Student: What surface does this minibinder cover?

Tutor: It lies across strands and neighbouring loops of a YdhG-like domain-containing protein from Bacillota, where aromatic side chains mix with lysines and polar groups. All structures and binding changes here are computed predictions, not observations.

Student: The target sequence is: MTPIEAYIANTPQAYQSQLIALQQTIATVLPEAQEQLKYQMPTFYWHENVIHFALFKHHFGLYPTPSAIETFHDQLITYKTSKGAIQFPLDQPLPLELITAITEFRRHEIIAKYDL

The 68-residue binder starts as: GNLSGNGLTILELMEAYDDEIDELMSILDQIEKLLGLTEKEVMIKYEYYASSVDELKKILERVKKENQ

A model of the two together, with the target as the first chain:
């Protein structure tokens, strides 16, 4: 059981399927990443922290770094965002295709940064 | 013991201070490095000691002075 699977198992059952889908979506894009907890959050690490996510009281959070949020600004207009965070409502489906695209962008940044 | 202090969990800080999340992460990383602690040890030591990112910044400055 990965640390992220253990995290999800301790969340309310109502949100577990969505969190599993989120984990699996990111893992598909980052097969080389180590799954771990950092800042008490599910974290994908590949040469550096690539992306984090978490369940909060009123939203899911995704933390793909400021460069991803700047790059995907037009596709994020309907969500509450900050410099480094995206909030997804608990009562709507997660936008897994958008999350895939954001994660692919981060993968490409890591490849370029570390000459992979 | 009584946890009636003014502090928040790290997750509560992240939720409340979403606009400063990168700075919060950086502060936690610096404390971890300066003290040579695991993430879990940092969480135990500093959880509930800060109710804002600004208070956590003050904790970091104290850690820097103590670690010289």
């Amino acid at each position: 059981m990965t640390p992220i699977e253990a995290y999800i198992a301790n969340t309310p059952q109502a949100y577990q399927s969505q969190l599993i889908a989120l984990q699996q979506t990111i893992a598909t894009v980052l097969p080389e990443a180590q799954e771990q907890l950092k800042y008490q959050m599910p974290t994908f690490y590949w040469h550096e922290n690539v992306i984090h996510f978490a369940l909060f009281k009123h939203h899911f959070g995704l933390y793909p770094t400021p460069s991803a949020i700047e790059t995907f600004h037009d596709q994020l207009i309907t969500y509450k965002t900050s410099k480094g965070a995206i909030q997804f409502p608990l009562d709507q489906p997660l936008p897994l295709e958008l999350i895939t695209a954001i994660t692919e962008f981060r993968r490409h940044e890591i490849i370029a940064k570390y000459d992979l | 013991g009584n946890l009636s202090g003014n502090g928040l969990t790290i997750l509560e800080l992240m939720e409340a201070y979403d606009d400063e999340i990168d700075e919060l992460m950086s502060i936690l990383d610096q404390i971890e490095k300066l003290l040579g602690l695991t993430e879990k040890e940092v969480m135990i030591k500093y959880e509930y000691y800060a109710s804002s990112v600004d208070e956590l910044k003050k904790i970091l400055e104290r850690v820097k002075k103590e670690n010289q």

Calling the best design so far the template, how does the p.Met25Ala variant compare with it?

Tutor: It is predicted to bind far more weakly. Met25, on the binder's second helix, rests against target Tyr39, His52 and Tyr63. Alanine yields no reliable pose, probably because a methyl group cannot fill that aromatic hollow.

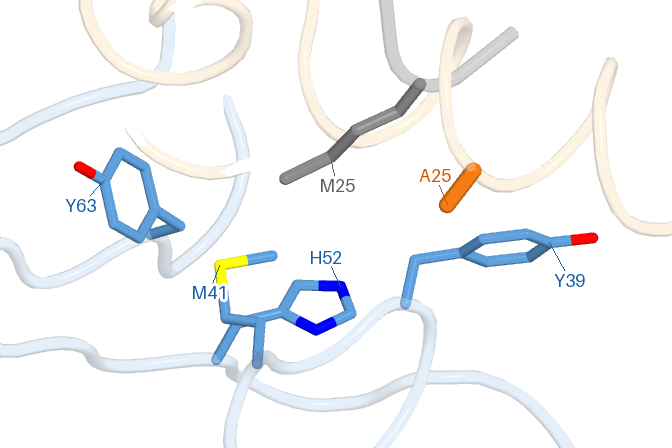
The p.Met25Ala swap, with the old side chain gray, the new orange, and target Tyr39, Met41, His52 and Tyr63 blue. Throughout, dashed lines are the polar contacts of just the one model drawn; the text follows the consensus of the predictions, so the two can differ.

Student: For p.Ile21Arg, what is the direction of any change?

Tutor: Sharply downward in predicted binding. Ile21, on the same helix, meets target Tyr63 and Gly84. With arginine the binder cannot be placed confidently, suggesting that this spot poorly accommodates a long, charged side chain.

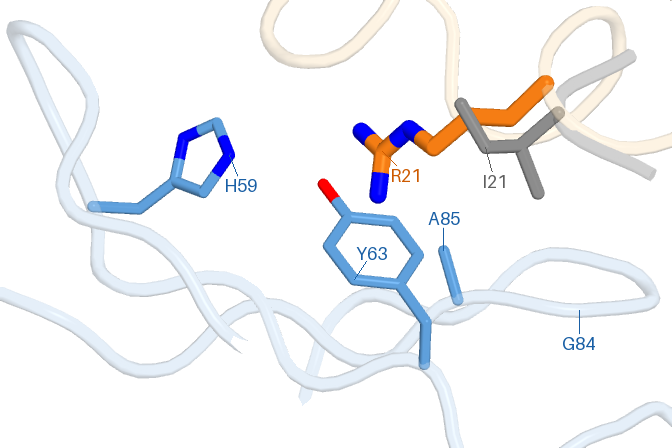
The p.Ile21Arg variant laid onto the template's pose, near target His59, Tyr63, Gly84 and Ala85.

Student: True or false: p.Met25Phe changes binding very little.

Tutor: False; predicted binding improves, making this the template. Phenylalanine keeps target Tyr39 and His52 and trades Tyr63 for Lys38 and Met41, its ring plausibly filling the hollow better. The binder shifts: its Asp22 gains hydrogen bonds to target Asn49 and His52, while its Asp18 loses those to Ser82 and Gln87.

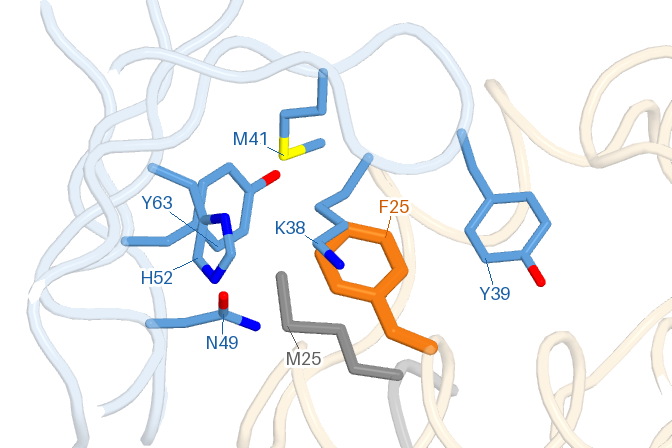
The p.Met25Phe swap among target Lys38, Tyr39, Met41 and His52.

Student: Would p.Leu24Ile be an upgrade?

Tutor: Yes, a predicted upgrade, and it is carried forward. Neither side chain at this second-helix position steadily touches the target, so the effect may come through the binder's own packing. Elsewhere, binder Glu15 gains a hydrogen bond to the target's Lys57 backbone, and binder Asp18 settles against target Phe56.

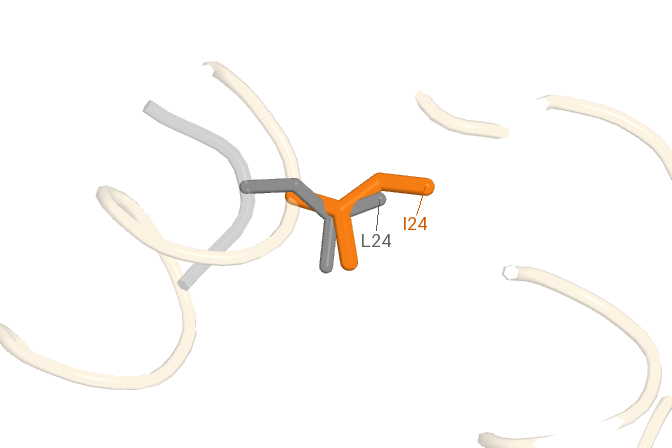
The p.Leu24Ile swap, with no target residue close enough to draw.

Student: In which direction do p.Asp19Gly and p.Glu32Val together push binding?

Tutor: Upward, the model says, and both join the template. Binder loop residue 19 only grazes the target loop around Gly84, before and after. On the second helix, Val32 replaces glutamate's hydrogen bond to target Tyr39 with nonpolar contact. Binder Asp29 gains hydrogen bonds to that tyrosine, and binder Glu39 a salt bridge to target Lys38. Neither swap can be credited alone.

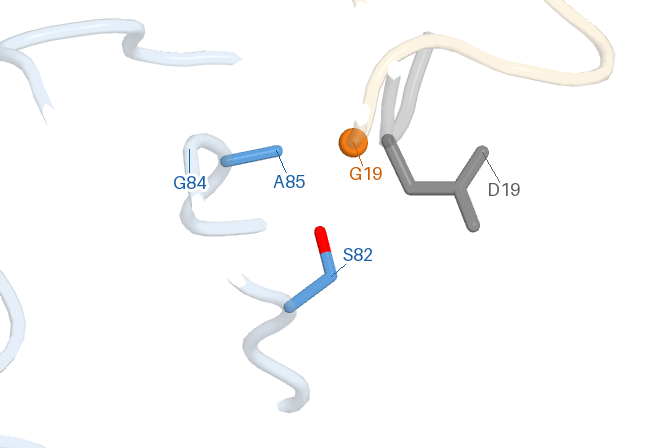
The p.Asp19Gly swap beside target Ser82, Gly84 and Ala85.

Student: How does the p.Met14Trp variant bind compared with the template?

Tutor: More weakly, by prediction, so methionine stays. Both side chains reach from the first helix to target Tyr39 and Met41, but tryptophan's bulk seems to displace the binder. Hydrogen bonds disappear from binder Glu15 to target Lys57, and from binder Asp18 to target His59 and Tyr63.

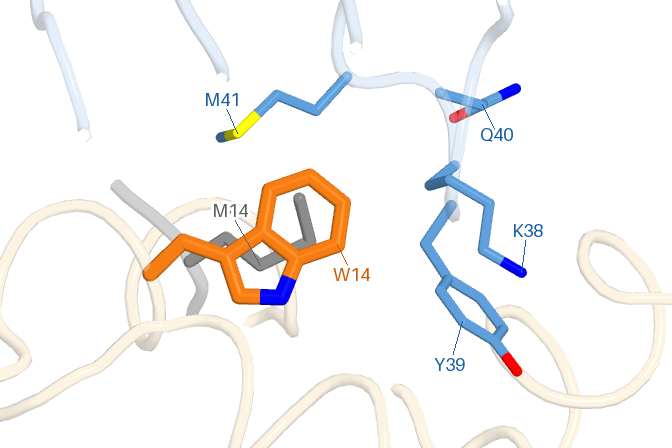
The p.Met14Trp swap near target Tyr39 and Met41.

Student: Which way, if any, does binding move with p.Glu15Asn?

Tutor: Steeply downward in the model. Asparagine keeps this first-helix position against target Phe56, but hydrogen-bonds to His59 instead of the Lys57 backbone. Binder Asp18 loses its bonds to target His59 and Tyr63. Perhaps the shorter side chain falls short of its old partner and competes for the histidine.

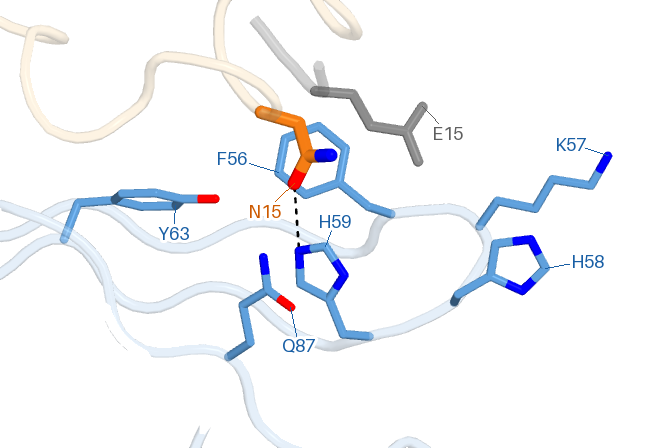
The p.Glu15Asn swap near target Phe56, Lys57 and His59.

Student: True or false: p.Leu11Phe with p.Asp29Lys makes little difference.

Tutor: False; predicted binding deteriorates. On the first helix, Leu11 only brushes target Tyr39 and Gln40, whereas phenylalanine lies against Ala54 and Phe56 in a shifted pose. On the second, Lys29 keeps the backbone hydrogen bond to target Tyr39 but loses aspartate's side-chain bond to it and the salt bridge with Lys38. Charge repulsion could contribute, though the swaps' effects cannot be separated.

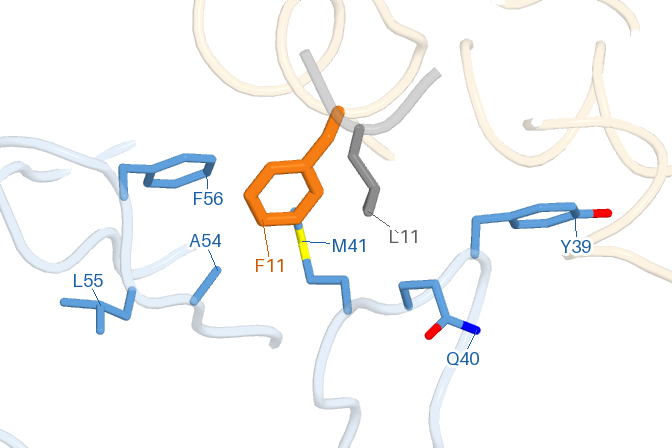
The p.Leu11Phe swap near target Tyr39, Gln40, Ala54 and Phe56.

Student: Suppose someone swaps in p.Met43Ser. Is that an upgrade?

Tutor: No, a large predicted downgrade. Met43, on the binder's third helix, covers target Tyr39 and Gln40. Small, polar serine scarcely reaches the tyrosine, probably leaving that loop less buried.

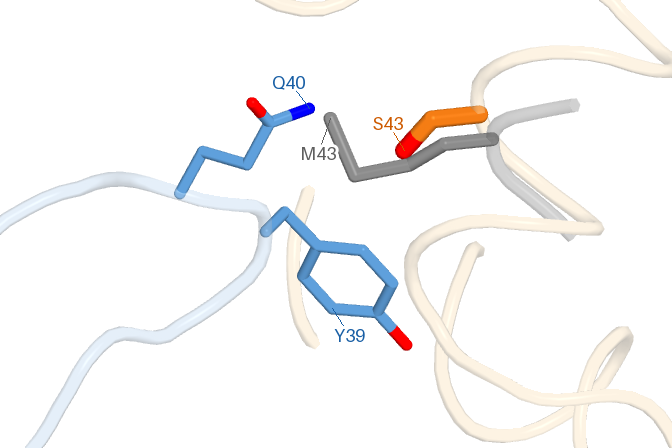
The p.Met43Ser swap beside target Tyr39 and Gln40.

Student: Where does p.Val32Leu push binding?

Tutor: Downward, as modelled. Valine sits against target Tyr39, while leucine, though larger, only skims it. The compact, beta-branched shape apparently fits better.

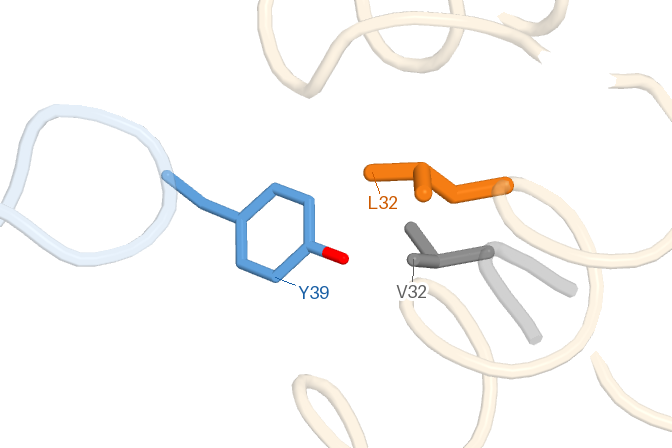
The p.Val32Leu swap beside target Tyr39.

Student: How does the p.Lys40Ser variant compare?

Tutor: It is expected to bind about as well as the template, which stays unchanged. Neither residue at this third-helix position makes lasting contact with the target, which may explain the tolerance.

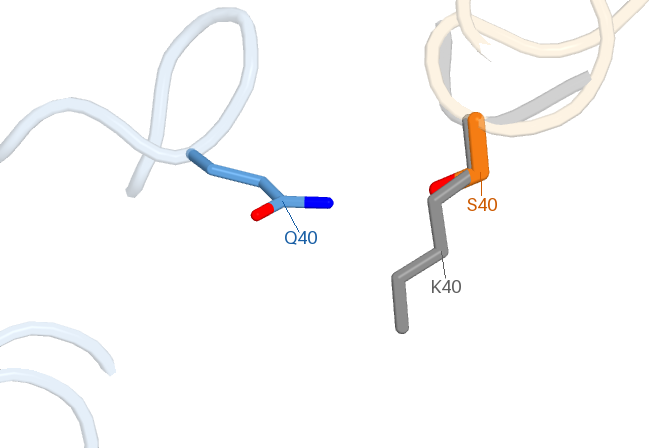
The p.Lys40Ser swap near target Gln40.

Student: For p.Glu39Ile, what is the direction of any change?

Tutor: Downward: predicted binding deteriorates greatly. The binder's third-helix Glu39 lies against target Lys38 and Tyr39, forming a salt bridge with the lysine and a hydrogen bond to the tyrosine's backbone. Isoleucine retains only nonpolar contact with Tyr39, so the carboxylate appears important.

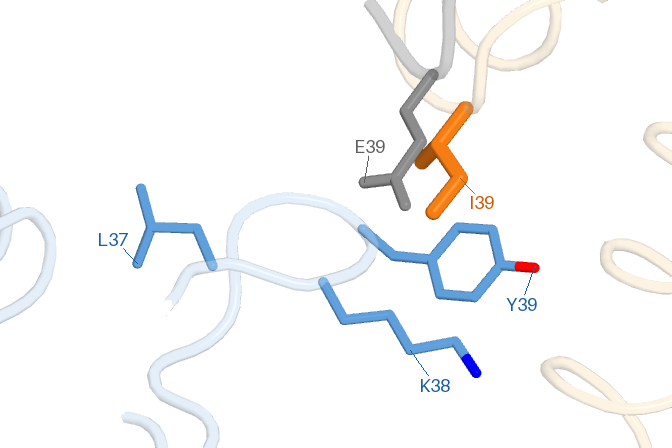
The p.Glu39Ile swap beside target Leu37, Lys38 and Tyr39.

Student: True or false: p.Asp18Pro leaves binding much the same.

Tutor: False; computed binding weakens. In the binder's loop, Asp18 touches target Phe56 and Tyr63 and hydrogen-bonds to His59 and Tyr63. Proline still touches Tyr63, but its side chain cannot form those bonds, a likely reason for the decline.

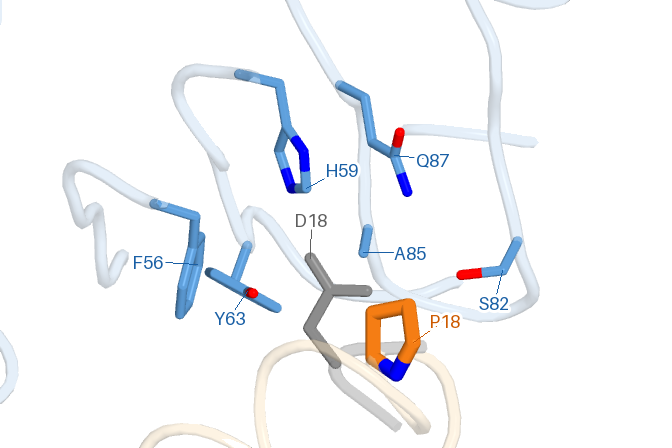
The p.Asp18Pro swap near target Phe56, His59 and Tyr63.

Student: Would swapping in p.Leu28Gly be an upgrade?

Tutor: No, a severe downgrade in the prediction. The backbone hydrogen bond to target Tyr39 survives, but leucine's packing against that residue is gone. Glycine may also loosen the binder's second helix.

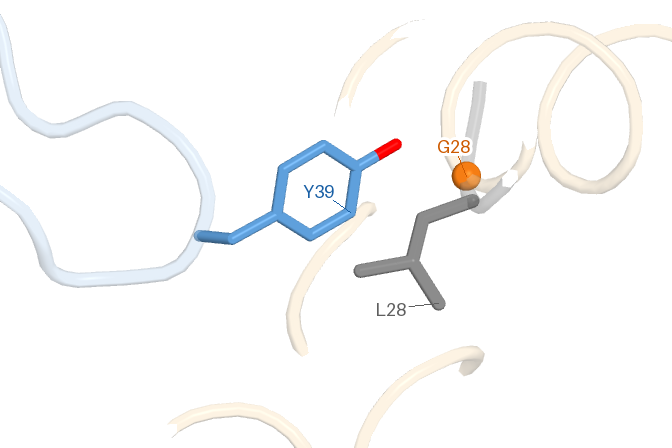
The p.Leu28Gly swap beside target Tyr39.

Student: In which direction do p.Glu15Leu and p.Phe25Ser push binding?

Tutor: Far downward, by prediction, with no dependable pose. Leucine cannot make glutamate's hydrogen bond to target Lys57, and serine lacks the ring that meets target Lys38, Tyr39, Met41 and His52. This echoes alanine at position 25, although either swap could be responsible.

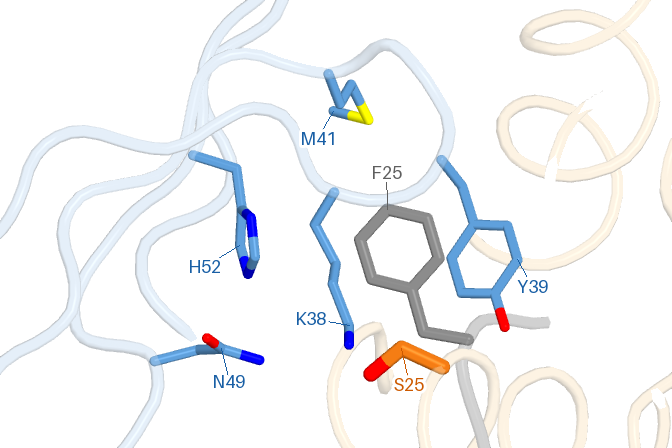
The p.Phe25Ser swap among target Lys38, Tyr39, Met41 and His52.

Student: How does the variant with p.Gly19Gln and p.Glu39Ile bind?

Tutor: Far more weakly than the template, according to the model, which cannot settle on a pose. Binder Gly19 only grazes the target loop from Ser82 to Ala85, while binder Glu39 holds target Lys38 and Tyr39. Since p.Glu39Ile fares very poorly alone, glutamine's part is unclear.

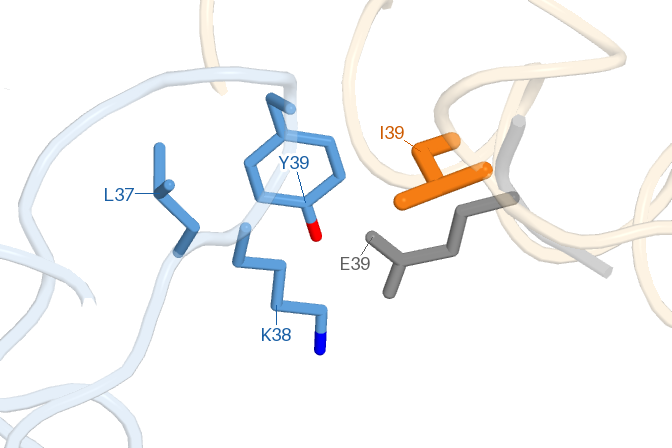
The p.Glu39Ile swap of this pair, near target Leu37, Lys38 and Tyr39.

Student: Which design ranks best overall?

Tutor: The one carrying p.Asp19Gly, p.Leu24Ile, p.Met25Phe and p.Glu32Val. It has a confidently modelled interface and is predicted to bind far better than the start: GNLSGNGLTILELMEAYDGEIDEIFSILDQIVKLLGLTEKEVMIKYEYYASSVDELKKILERVKKENQ

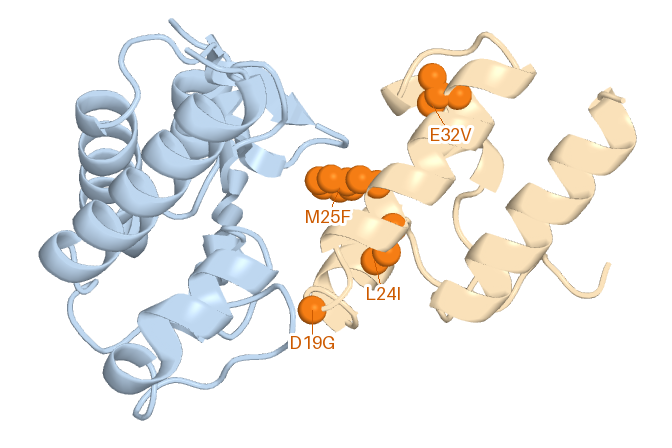
The final complex, with the target pale blue, the binder pale orange and side chains differing from the start as orange spheres.

Student: So what does this target want from a binder?

Tutor: The predictions favor nonpolar side chains around target Tyr39, supplied by binder Met14, Phe25, Leu28, Val32 and Met43, with binder Ile21 against target Met41 and Tyr63. They also favor acidic partners alongside: binder Asp29 and Glu39 for target Lys38 and Tyr39, binder Asp18 for target His59 and Tyr63, and binder Glu15 for the target's Lys57 backbone. Away from direct contact, they prefer isoleucine to leucine at binder position 24.

They disfavor small residues at binder positions 25, 28 and 43, arginine at 21, and losing the carboxylates at 15, 18 or 39. Extra bulk seems to help only where it fits: phenylalanine at 25 improves predicted binding, whereas tryptophan at 14 and leucine at 32 weaken it.